# Designing a nanobody against YoeB

The target is the putative mRNA interferase YoeB: MSQKTKLQNKKAATENAQVSFTTIGWEDFEHWRASDTKIHAEICRLIGECMRTPFEGLGKPEPLKGDLSGYWSRRITKEHRFVYYFSAGMLTVIACRYHY

The starting nanobody, numbered sequentially along its chain, is: EVQLVESGGGLVQTGDSLRLSCAASGSISSFYIMAWFRQAPGKQRELVARVESGGSTYYADFAKVRFTISRDTAKQTVYLQMSSLRPEDTAVYYCAVVTFPPEYWGQGTQVTVSS

Here is the predicted structure of the unmutated complex.
């Protein structure tokens, strides 16, 4: 297998495979799963959207300011934001409760 | 490279106040959330309060009235002021800082409230 093919396979697997949560992000996600199925479903939709198009689409994605370069936010509701980082095919959910 | 060190815990009486501190050693140039969690024996760890980099604060329901989170960004320190303490507040209190990557966690400080 050529080195170029190995790099392409690694990149493709990364682009298709990985969602992770910080501890706070997971606590927020579990809160919604237990308390509000509509908000939970919207977060799941946003996760899927981020994997397809990490910086455009649902929830009016926008970059966070200042020292938070590389972090992005999408709307869940008026009161709640989905805060995430996306690089190399991996989505990390930082927080998904409250407004930043 | 970054270590979080909690302090200020101890044994107190019902109705007392305590101030917990969590100081970071090393540079945390890009944080998003600083938070306090607690874990009582045999219980799952639960959020107490958090403060976001923009200054917004959020509290668990049990903490909204009695506890206040604050921070000093110049000192890379987060505080939890606890008042009107109750035996139910007995737990190990952990400090956490979320960056990317990674999350940082302190080793915890014991708070014990006797009746």
């Amino acid at each position: 297998m050529s080195q170029k093919t190995k790099l392409q396979n690694k990149k493709a697997a990364t682009e298709n495979a990985q969602v992770s949560f910080t501890t706070i992000g997971w606590e927020d996600f579990e809160h919604w799963r237990a308390s509000d199925t509509k908000i939970h479903a919207e977060i799941c939709r946003l996760i899927g959207e981020c994997m397809r198009t990490p910086f455009e689409g649902l929830g009016k994605p926008e970059p966070l300011k200042g020292d938070l370069s590389g972090y992005w936010s999408r709307r869940i509701t008026k009161e709640h934001r989905f805060v995430y980082y996306f690089s190399a095919g991996m989505l990390t959910v930082i927080a998904c409760r409250y407004h930043y | 490279e970054v270590q979080l060190v909690e302090s200020g815990g101890g044994l107190v009486q019902t109705g007392d106040s305590l101030r917990l501190s969590c100081a970071a050693s090393g540079s945390i140039s890009s944080f998003y959330i600083m938070a306090w969690f607690r874990q009582a024996p045999g219980k799952q760890r639960e959020l107490v309060a958090r403060v976001e980099s923009g200054g917004s604060t959020y509290y668990a329901d049990f903490a909204k009235v009695r506890f206040t989170i604050s921070r000093d960004t110049a000192k890379q320190t987060v505080y939890l002021q606890m008042s009107s303490l109750r035996p139910e507040d007995t737990a190990v209190y952990y400090c956490a800082v979320v960056t990317f990557p990674p999350e940082y966690w302190g080793q915890g400080t014991q708070v014990t409230v006797s009746s």

All structures and effects on binding described here are predicted by computer, and none has been measured.

## Round 1

What happens with arginine in place of the nanobody's Gly54, a CDR2 residue with no steady hold on the target?

The variant is less likely to bind, by the model, so the starting design remains the reference, the best so far. No reliable binding pose emerges. A long, charged side chain may be hard to accommodate here.

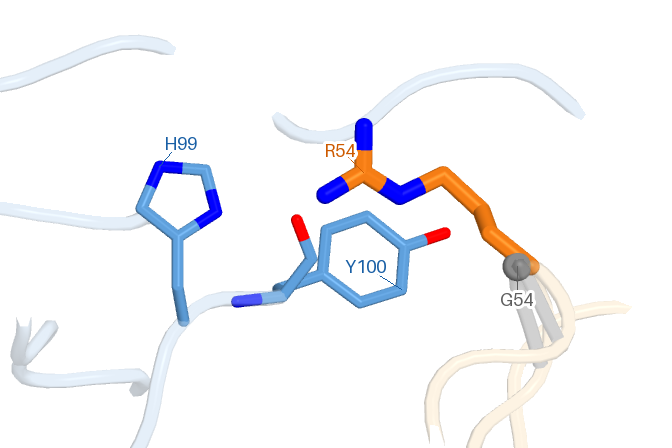
Arginine in place of Gly54, overlaid on the reference pose near target His99 and Tyr100, with old side chains gray, new ones orange and the target blue. The close-ups each come from a single predicted structure, whose polar contacts are dashed; the text goes by what most predictions agree on, which may be fewer bonds.

## Round 2

How does CDR2 take serine in place of both Arg50 and Gly54, and glycine in place of Tyr59? Arg50 forms a salt bridge with target Asp28, hydrogen-bonds to the Arg97 backbone and rests against Tyr98. The binder's Tyr59 only grazes that tyrosine, and Gly54 has no steady partner.

The result is a predicted loss, and the swaps are dropped. The pose is uncertain. Serine lacks arginine's reach and charge, a plausible cause, though the other swaps may contribute.

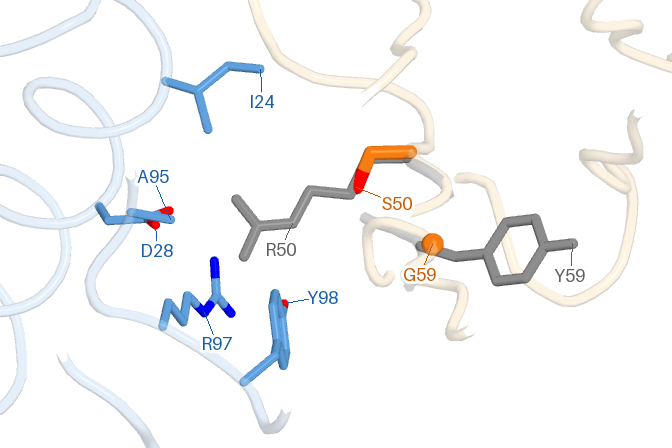
Serine in place of Arg50 and glycine in place of Tyr59, overlaid near target Asp28, Arg97 and Tyr98.

## Round 3

What if CDR3 carries threonine in place of Val98, lysine in place of Phe100 and aspartate in place of Glu103? Val98 touches target Ile24, Phe100 packs and hydrogen-bonds with target Tyr71, and Glu103 engages target Thr22, Thr23 and Ile24.

Predicted binding is essentially unchanged, and the reference stays. The threonine lies against target Thr22, while the lysine keeps the backbone bond and packs against Tyr71 and Tyr85. The shorter aspartate holds both target threonines but not Ile24, and binder Leu47 loses its bond to target Glu27. Small gains and losses may cancel.

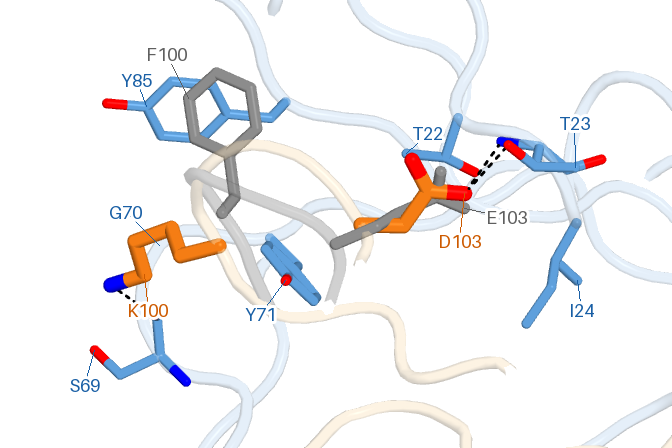
Aspartate in place of Glu103 and lysine in place of Phe100, with target Thr23, Tyr71 and Tyr85.

## Round 4

What follows from asparagine in place of Arg50, tyrosine in place of Ser56 and tyrosine in place of Thr99? Arg50 pairs with target Asp28, while Ser56 and Thr99 merely brush target His99 and Tyr71, respectively.

By the model, this nanobody is less likely to bind, and it is set aside. It has no dependable pose. Neutral asparagine cannot form the salt bridge, and the added rings could also crowd the interface.

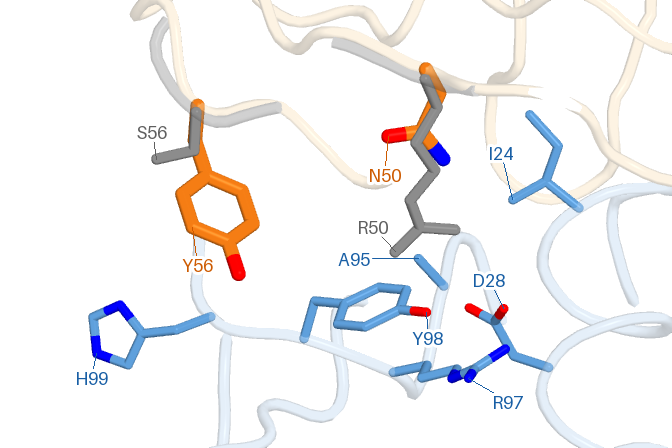
Asparagine in place of Arg50 and tyrosine in place of Ser56, overlaid near target Asp28, Tyr98 and His99.

## Round 5

How does the binder fare with arginine in place of Ser29, serine in place of Tyr32 and alanine in place of Glu103? Ser29 skims target Asp67, and Glu103 hydrogen-bonds to target Thr23 and Ile24. Tyr32, in CDR1, sits against the target's Leu68, Tyr71, Val83, Ile94 and Tyr100.

A predicted loss leaves the reference as it is. The model cannot place the variant confidently. Removing the ring from that hydrophobic patch and removing the glutamate's hydrogen bonds could both be costly.

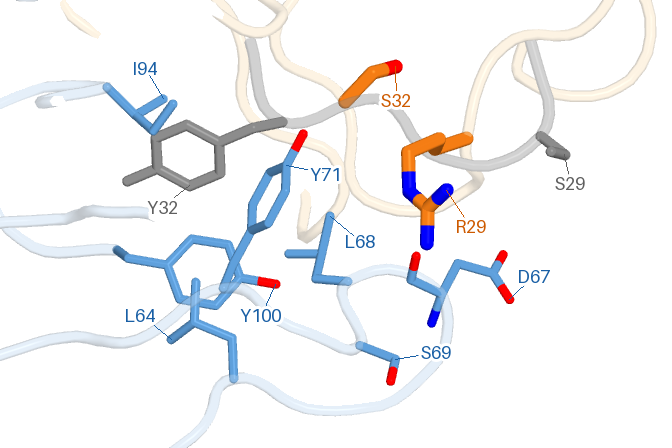
Serine in place of Tyr32 and arginine in place of Ser29, overlaid near target Asp67, Leu68 and Tyr71.

## Round 6

What does tryptophan do in place of Ser53, a CDR2 residue that only just reaches target Leu68?

It makes the nanobody more likely to bind, by the model, and this becomes the reference. Trp53 packs against Leu68, probably burying nonpolar surface that the small, polar serine left uncovered.

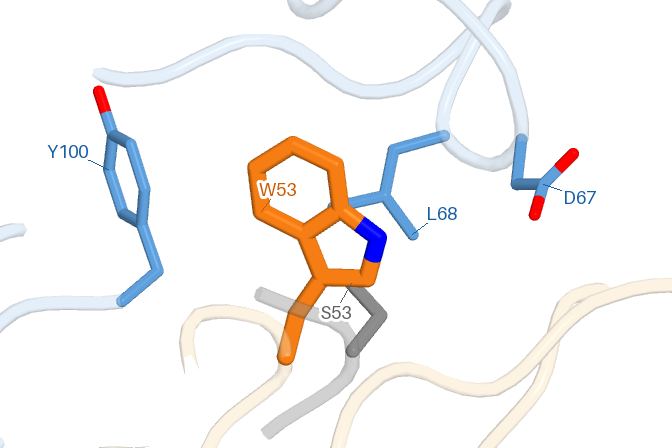
Tryptophan in place of Ser53, with target Asp67, Leu68 and Tyr100.

## Round 7

What about isoleucine in place of both Phe31 and Tyr32, with serine back in place of Trp53? Phe31 grazes target Leu68, Trp53 packs against it, and Tyr32 covers the surrounding hydrophobic patch.

The predicted loss is large, and nothing is kept. No convincing pose is found. The swaps undo the previous gain and strip neighboring aromatic rings, probably leaving the patch poorly filled.

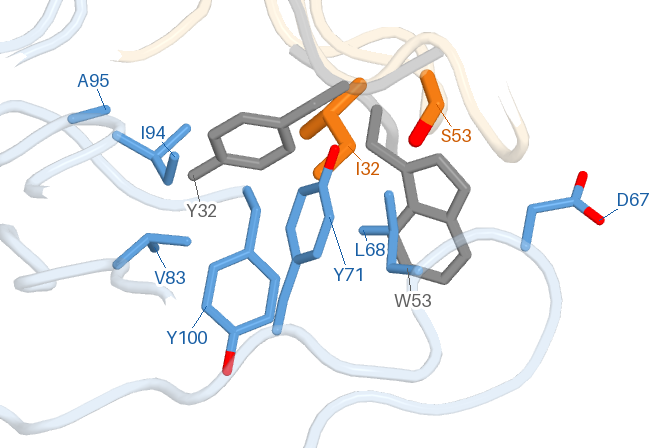
Isoleucine in place of Tyr32 and serine in place of Trp53, overlaid near target Leu68, Tyr71 and Val83.

## Round 8

And threonine in place of Tyr32 alone, where the ring meets target Leu68, Tyr71, Val83, Ile94 and Tyr100?

This variant is far less likely to bind, by the model, and is discarded. Its pose is unresolved. The lone swap shows that this reference depends on Tyr32, presumably because a short side chain cannot span the patch.

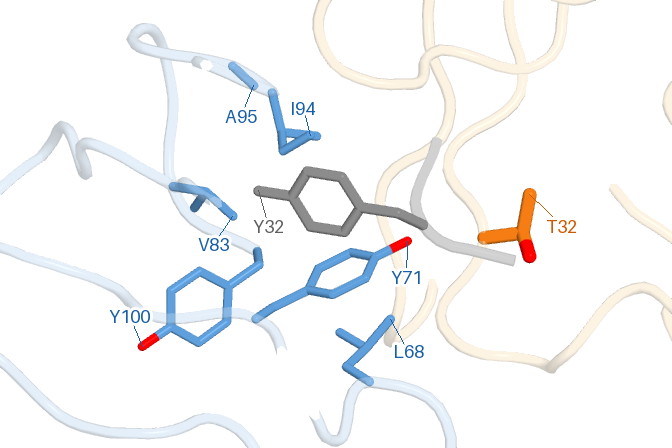
Threonine in place of Tyr32, overlaid near target Leu68, Tyr71, Val83 and Ile94.

## Round 9

What comes of arginine in place of Tyr32, asparagine in place of Arg50 and isoleucine in place of Phe100? The old residues contact the target's hydrophobic patch, its Asp28, and its Tyr71 and Tyr85, respectively.

A large predicted loss rules out the combination. No pose is trustworthy. Placing a charge on the nonpolar patch while removing the salt bridge could explain it, so little can be inferred about the isoleucine.

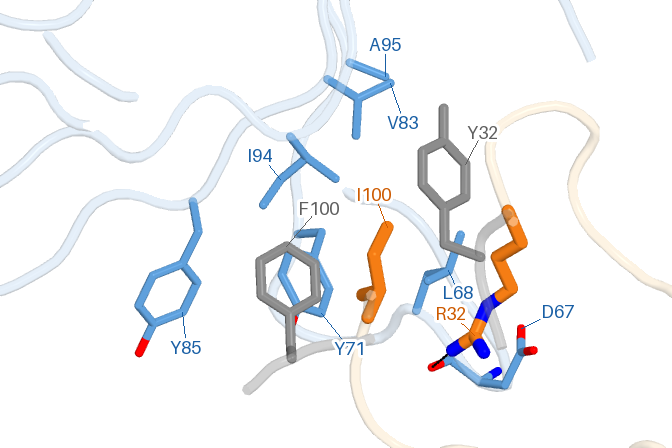
Arginine in place of Tyr32 and isoleucine in place of Phe100, with target Leu68, Tyr71 and Tyr85.

## Round 10

What is the effect of glycine in place of Arg50, which engages target Asp28, Arg97 and Tyr98?

Binding becomes much less likely, by the model, and the arginine stays. The variant has no settled pose. This swap isolates Arg50, whose charge, hydrogen bonding and packing all vanish with glycine and may each matter.

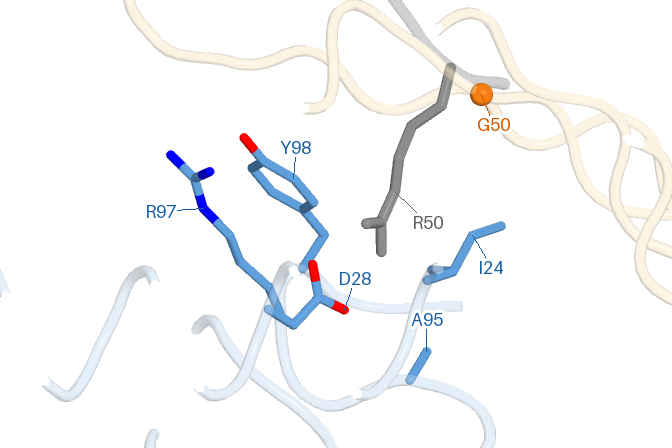
Glycine in place of Arg50, with target Asp28, Arg97 and Tyr98.

## Round 11

What happens with phenylalanine in place of Tyr58, valine in place of Thr99 and leucine in place of Phe100? Tyr58 packs against target Tyr98 and hydrogen-bonds to the target's His99 backbone. Thr99 brushes target Tyr71, and Phe100 contacts both that residue and Tyr85.

The reference stands, as the predicted loss is large. The model offers no reliable pose. Phenylalanine and valine each remove a hydroxyl, so lost hydrogen bonding is a candidate, but no swap can be singled out.

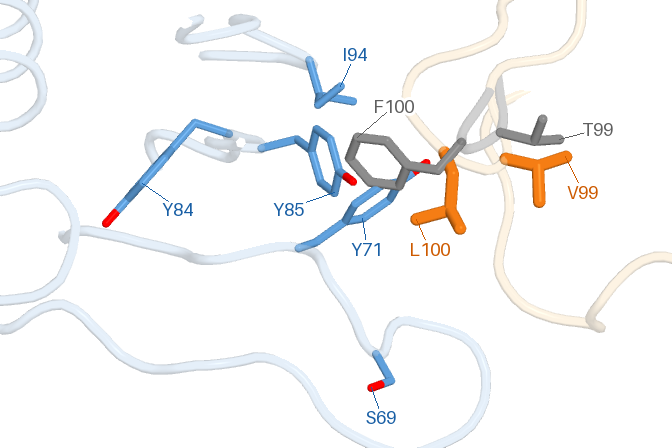
Leucine in place of Phe100 and valine in place of Thr99, with target Tyr71, Tyr85 and Ile94.

## Round 12

How does methionine compare in place of Glu52, which lies against the target's terminal Tyr100?

It brings a predicted gain and is carried forward. Met52 packs against the same tyrosine, where a flexible, nonpolar side chain probably suits better than a charged one. CDR1 also rearranges: Phe31 now rests on target Leu68, Tyr71 and Ile94, while Tyr32 leaves Leu68, Tyr71 and Val83.

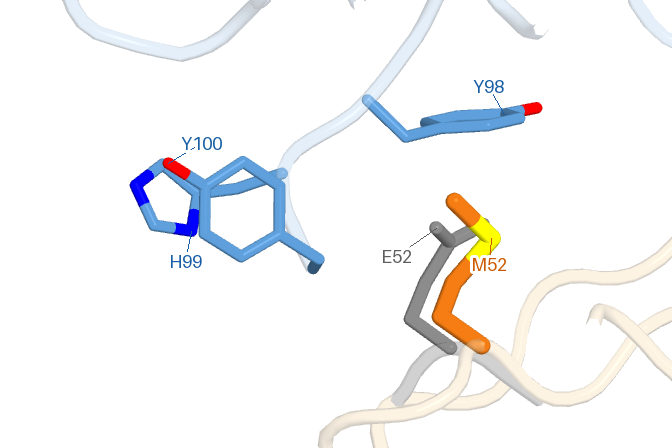
Methionine in place of Glu52, with target Tyr98, His99 and Tyr100.

## Round 13

What if CDR2 has lysine in place of Arg50, phenylalanine in place of Trp53 and aspartate in place of Ser56? Arg50 holds target Asp28 and Tyr98. Trp53 now reaches target Leu64, Leu68, Val83 and Tyr100, and Ser56 skims target His99 and Tyr100.

The design is far less likely to bind, by the model, and is not kept. Lysine preserves the salt bridge and packing, but the phenylalanine touches only Asp67 and Leu68, and the aspartate finds no steady partner. Binder Met52 loses target Tyr100, and binder Tyr58 loses its hydrogen bond. A looser grip on the target's tail may be responsible.

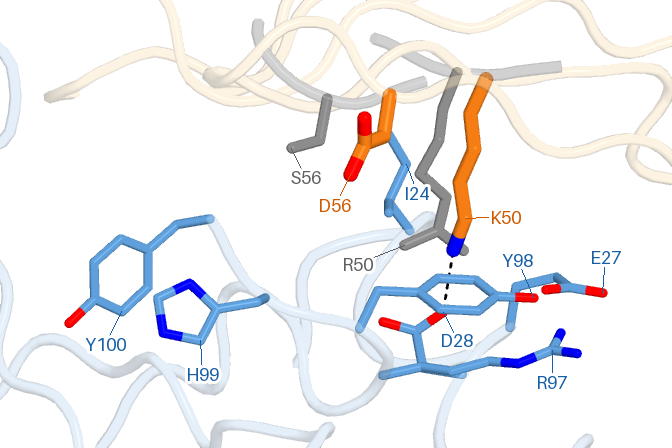
Lysine in place of Arg50 and aspartate in place of Ser56, with target Asp28, His99 and Tyr100.

## Round 14

What changes with serine in place of Gly54, which now lightly touches target Tyr100?

There is no clear predicted gain or loss, so glycine stays. The serine hydrogen-bonds to that tyrosine's backbone, perhaps only repaying the cost of shedding water. A small side chain seems tolerable where arginine was not.

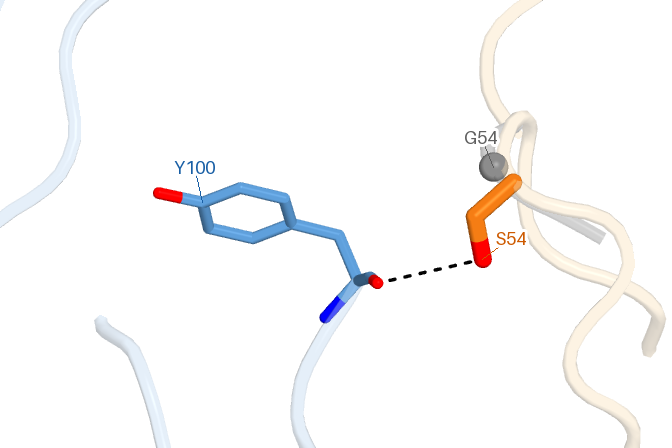
Serine in place of Gly54, with target Tyr100.

## Round 15

What results from glycine in place of Ser30, leucine in place of Gly55 and methionine in place of Tyr58? Ser30 touches target Asp67, Gly55 grazes target Tyr100, and Tyr58 engages target Tyr98 and His99.

The swaps give a large predicted loss and are abandoned. Methionine still packs against Tyr98 but lacks the bond to His99, the glycine only skims Leu68, and the leucine has no lasting contact. Binder Arg50 trades its Tyr98 packing for a bond to the Arg97 backbone, while Trp53 loses target Val83 and Tyr100. The combination appears to unseat CDR2.

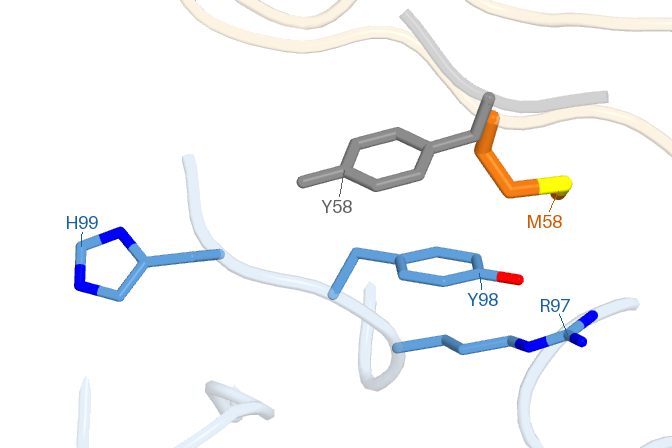
Methionine in place of Tyr58, with target Arg97, Tyr98 and His99.

## Round 16

How does the nanobody respond to glycine in place of Ser29, leucine in place of Ser56 and isoleucine in place of Phe100? Ser29 has no steady contact, and Ser56 brushes target His99 and Tyr100. Phe100 bonds to target Tyr71 through its backbone and packs against Tyr85 and Thr92.

It is more likely to bind, by the model, and becomes the reference. Gly29 stays clear of the target, and Leu56 packs against target His99 and Tyr100. Ile100 gives up the hydrogen bond but sits against target Tyr71, Tyr85 and Ile94. Better nonpolar packing is a likely reason, though the credit cannot be divided.

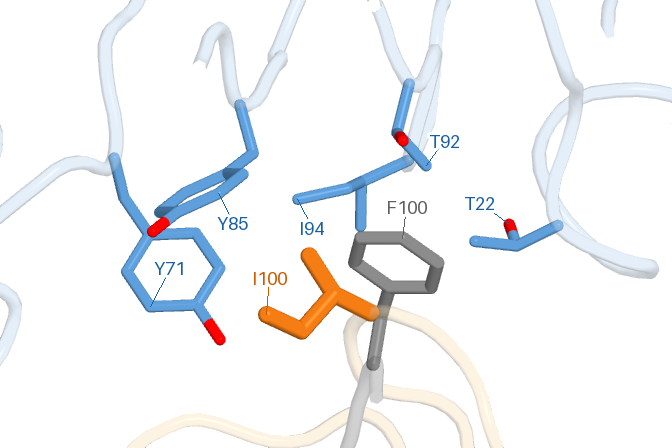
Isoleucine in place of Phe100, with target Tyr71, Tyr85, Thr92 and Ile94.

## Round 17

What about isoleucine in place of Phe31, methionine in place of Leu56 and lysine in place of Ile100? Phe31 covers target Leu64, Leu68, Tyr71 and Ile94. Leu56 meets target His99 and Tyr100, and Ile100 meets target Tyr71, Tyr85 and Ile94.

Together they yield a predicted gain and are all kept. Ile31 retains target Leu64 and Tyr71, and Met56 retains target Tyr100. Lys100 restores the backbone bond to Tyr71 and lies against Tyr71 and Tyr85, while binder Pro101 gains target Thr92. CDR3 may sit better, but with packing lost elsewhere, the contacts do not fully explain the result.

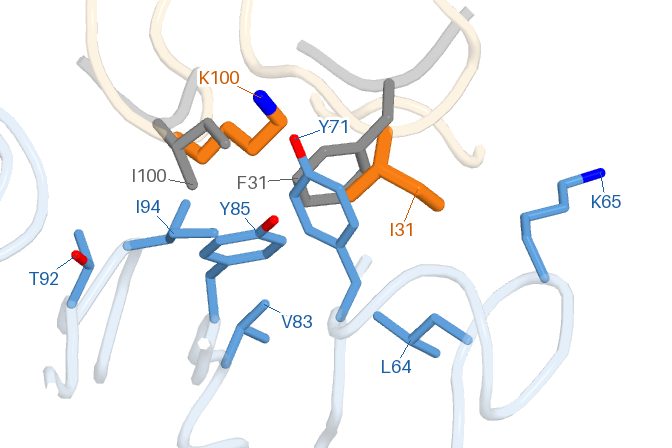
Isoleucine in place of Phe31 and lysine in place of Ile100, with target Leu64, Tyr71 and Tyr85.

## Round 18

What happens with lysine in place of Arg50, asparagine in place of Met56 and isoleucine in place of Glu103? Arg50 contacts target Ile24, Asp28 and Tyr98, and Met56 rests on target Tyr100. Glu103 packs against target Thr22 and Thr23 and hydrogen-bonds to the latter.

By the model, the variant is much less likely to bind, so the reference holds. Lysine keeps arginine's contacts, and asparagine keeps Tyr100 while bonding to the His99 backbone. The isoleucine touches only Thr22, and binder Leu47 loses target Ile24. The missing bonds to Thr23 are a plausible cause, though the other swaps are not cleared.

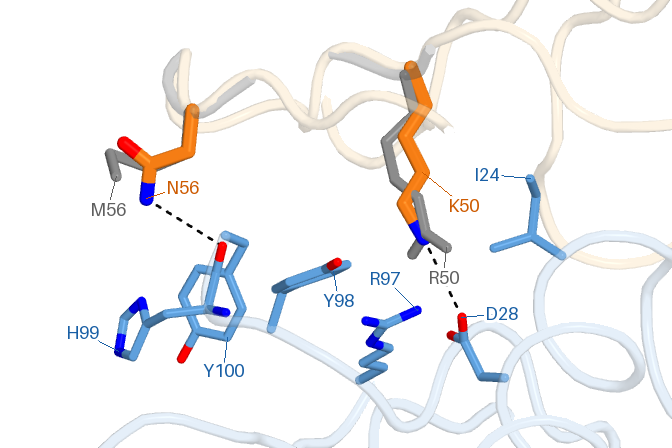
Lysine in place of Arg50 and asparagine in place of Met56, with target Asp28, His99 and Tyr100.

## What does YoeB want from a binder?

The best design comes from round 17 and is far more likely to bind than the start, by the model: EVQLVESGGGLVQTGDSLRLSCAASGSIGSIYIMAWFRQAPGKQRELVARVMWGGMTYYADFAKVRFTISRDTAKQTVYLQMSSLRPEDTAVYYCAVVTKPPEYWGQGTQVTVSS

It carries Gly29, Ile31, Met52, Trp53, Met56 and Lys100, and its predicted interface is confident.

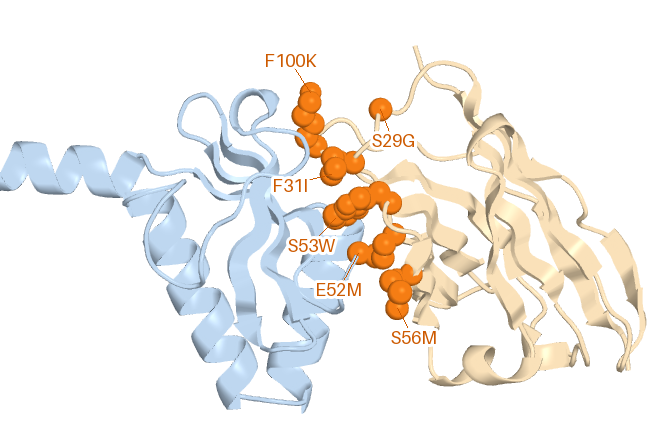
The final complex, with the target pale blue, the binder pale orange and side chains that differ from the start as orange spheres.

The predictions favor nonpolar cover for the target's hydrophobic patch and tail. Binder Trp53 spans target Leu64, Val83 and Tyr100, with Met52 and Met56 also on that tyrosine and Ile31 on Leu64 and Tyr71. Position 54 suits a small residue. At position 100, phenylalanine, isoleucine and lysine can all lie against the target's Tyr71 or Tyr85.

They also favor keeping the binder's polar anchors: Arg50 for target Asp28, Tyr58 for the target's His99 backbone, and an acidic residue at 103 for target Thr23. Binder Ile33, Phe37, Leu47 and Val98 surround target Ile24, though only Val98 was varied.

The swaps to avoid are arginine at 54, removal of those anchors, and smaller residues in place of Trp53. Even lysine at 50 appears only in losing combinations. Replacing Tyr32 always accompanied a predicted loss, but those rounds came before CDR1 rearranged, and it is not among the final contacts.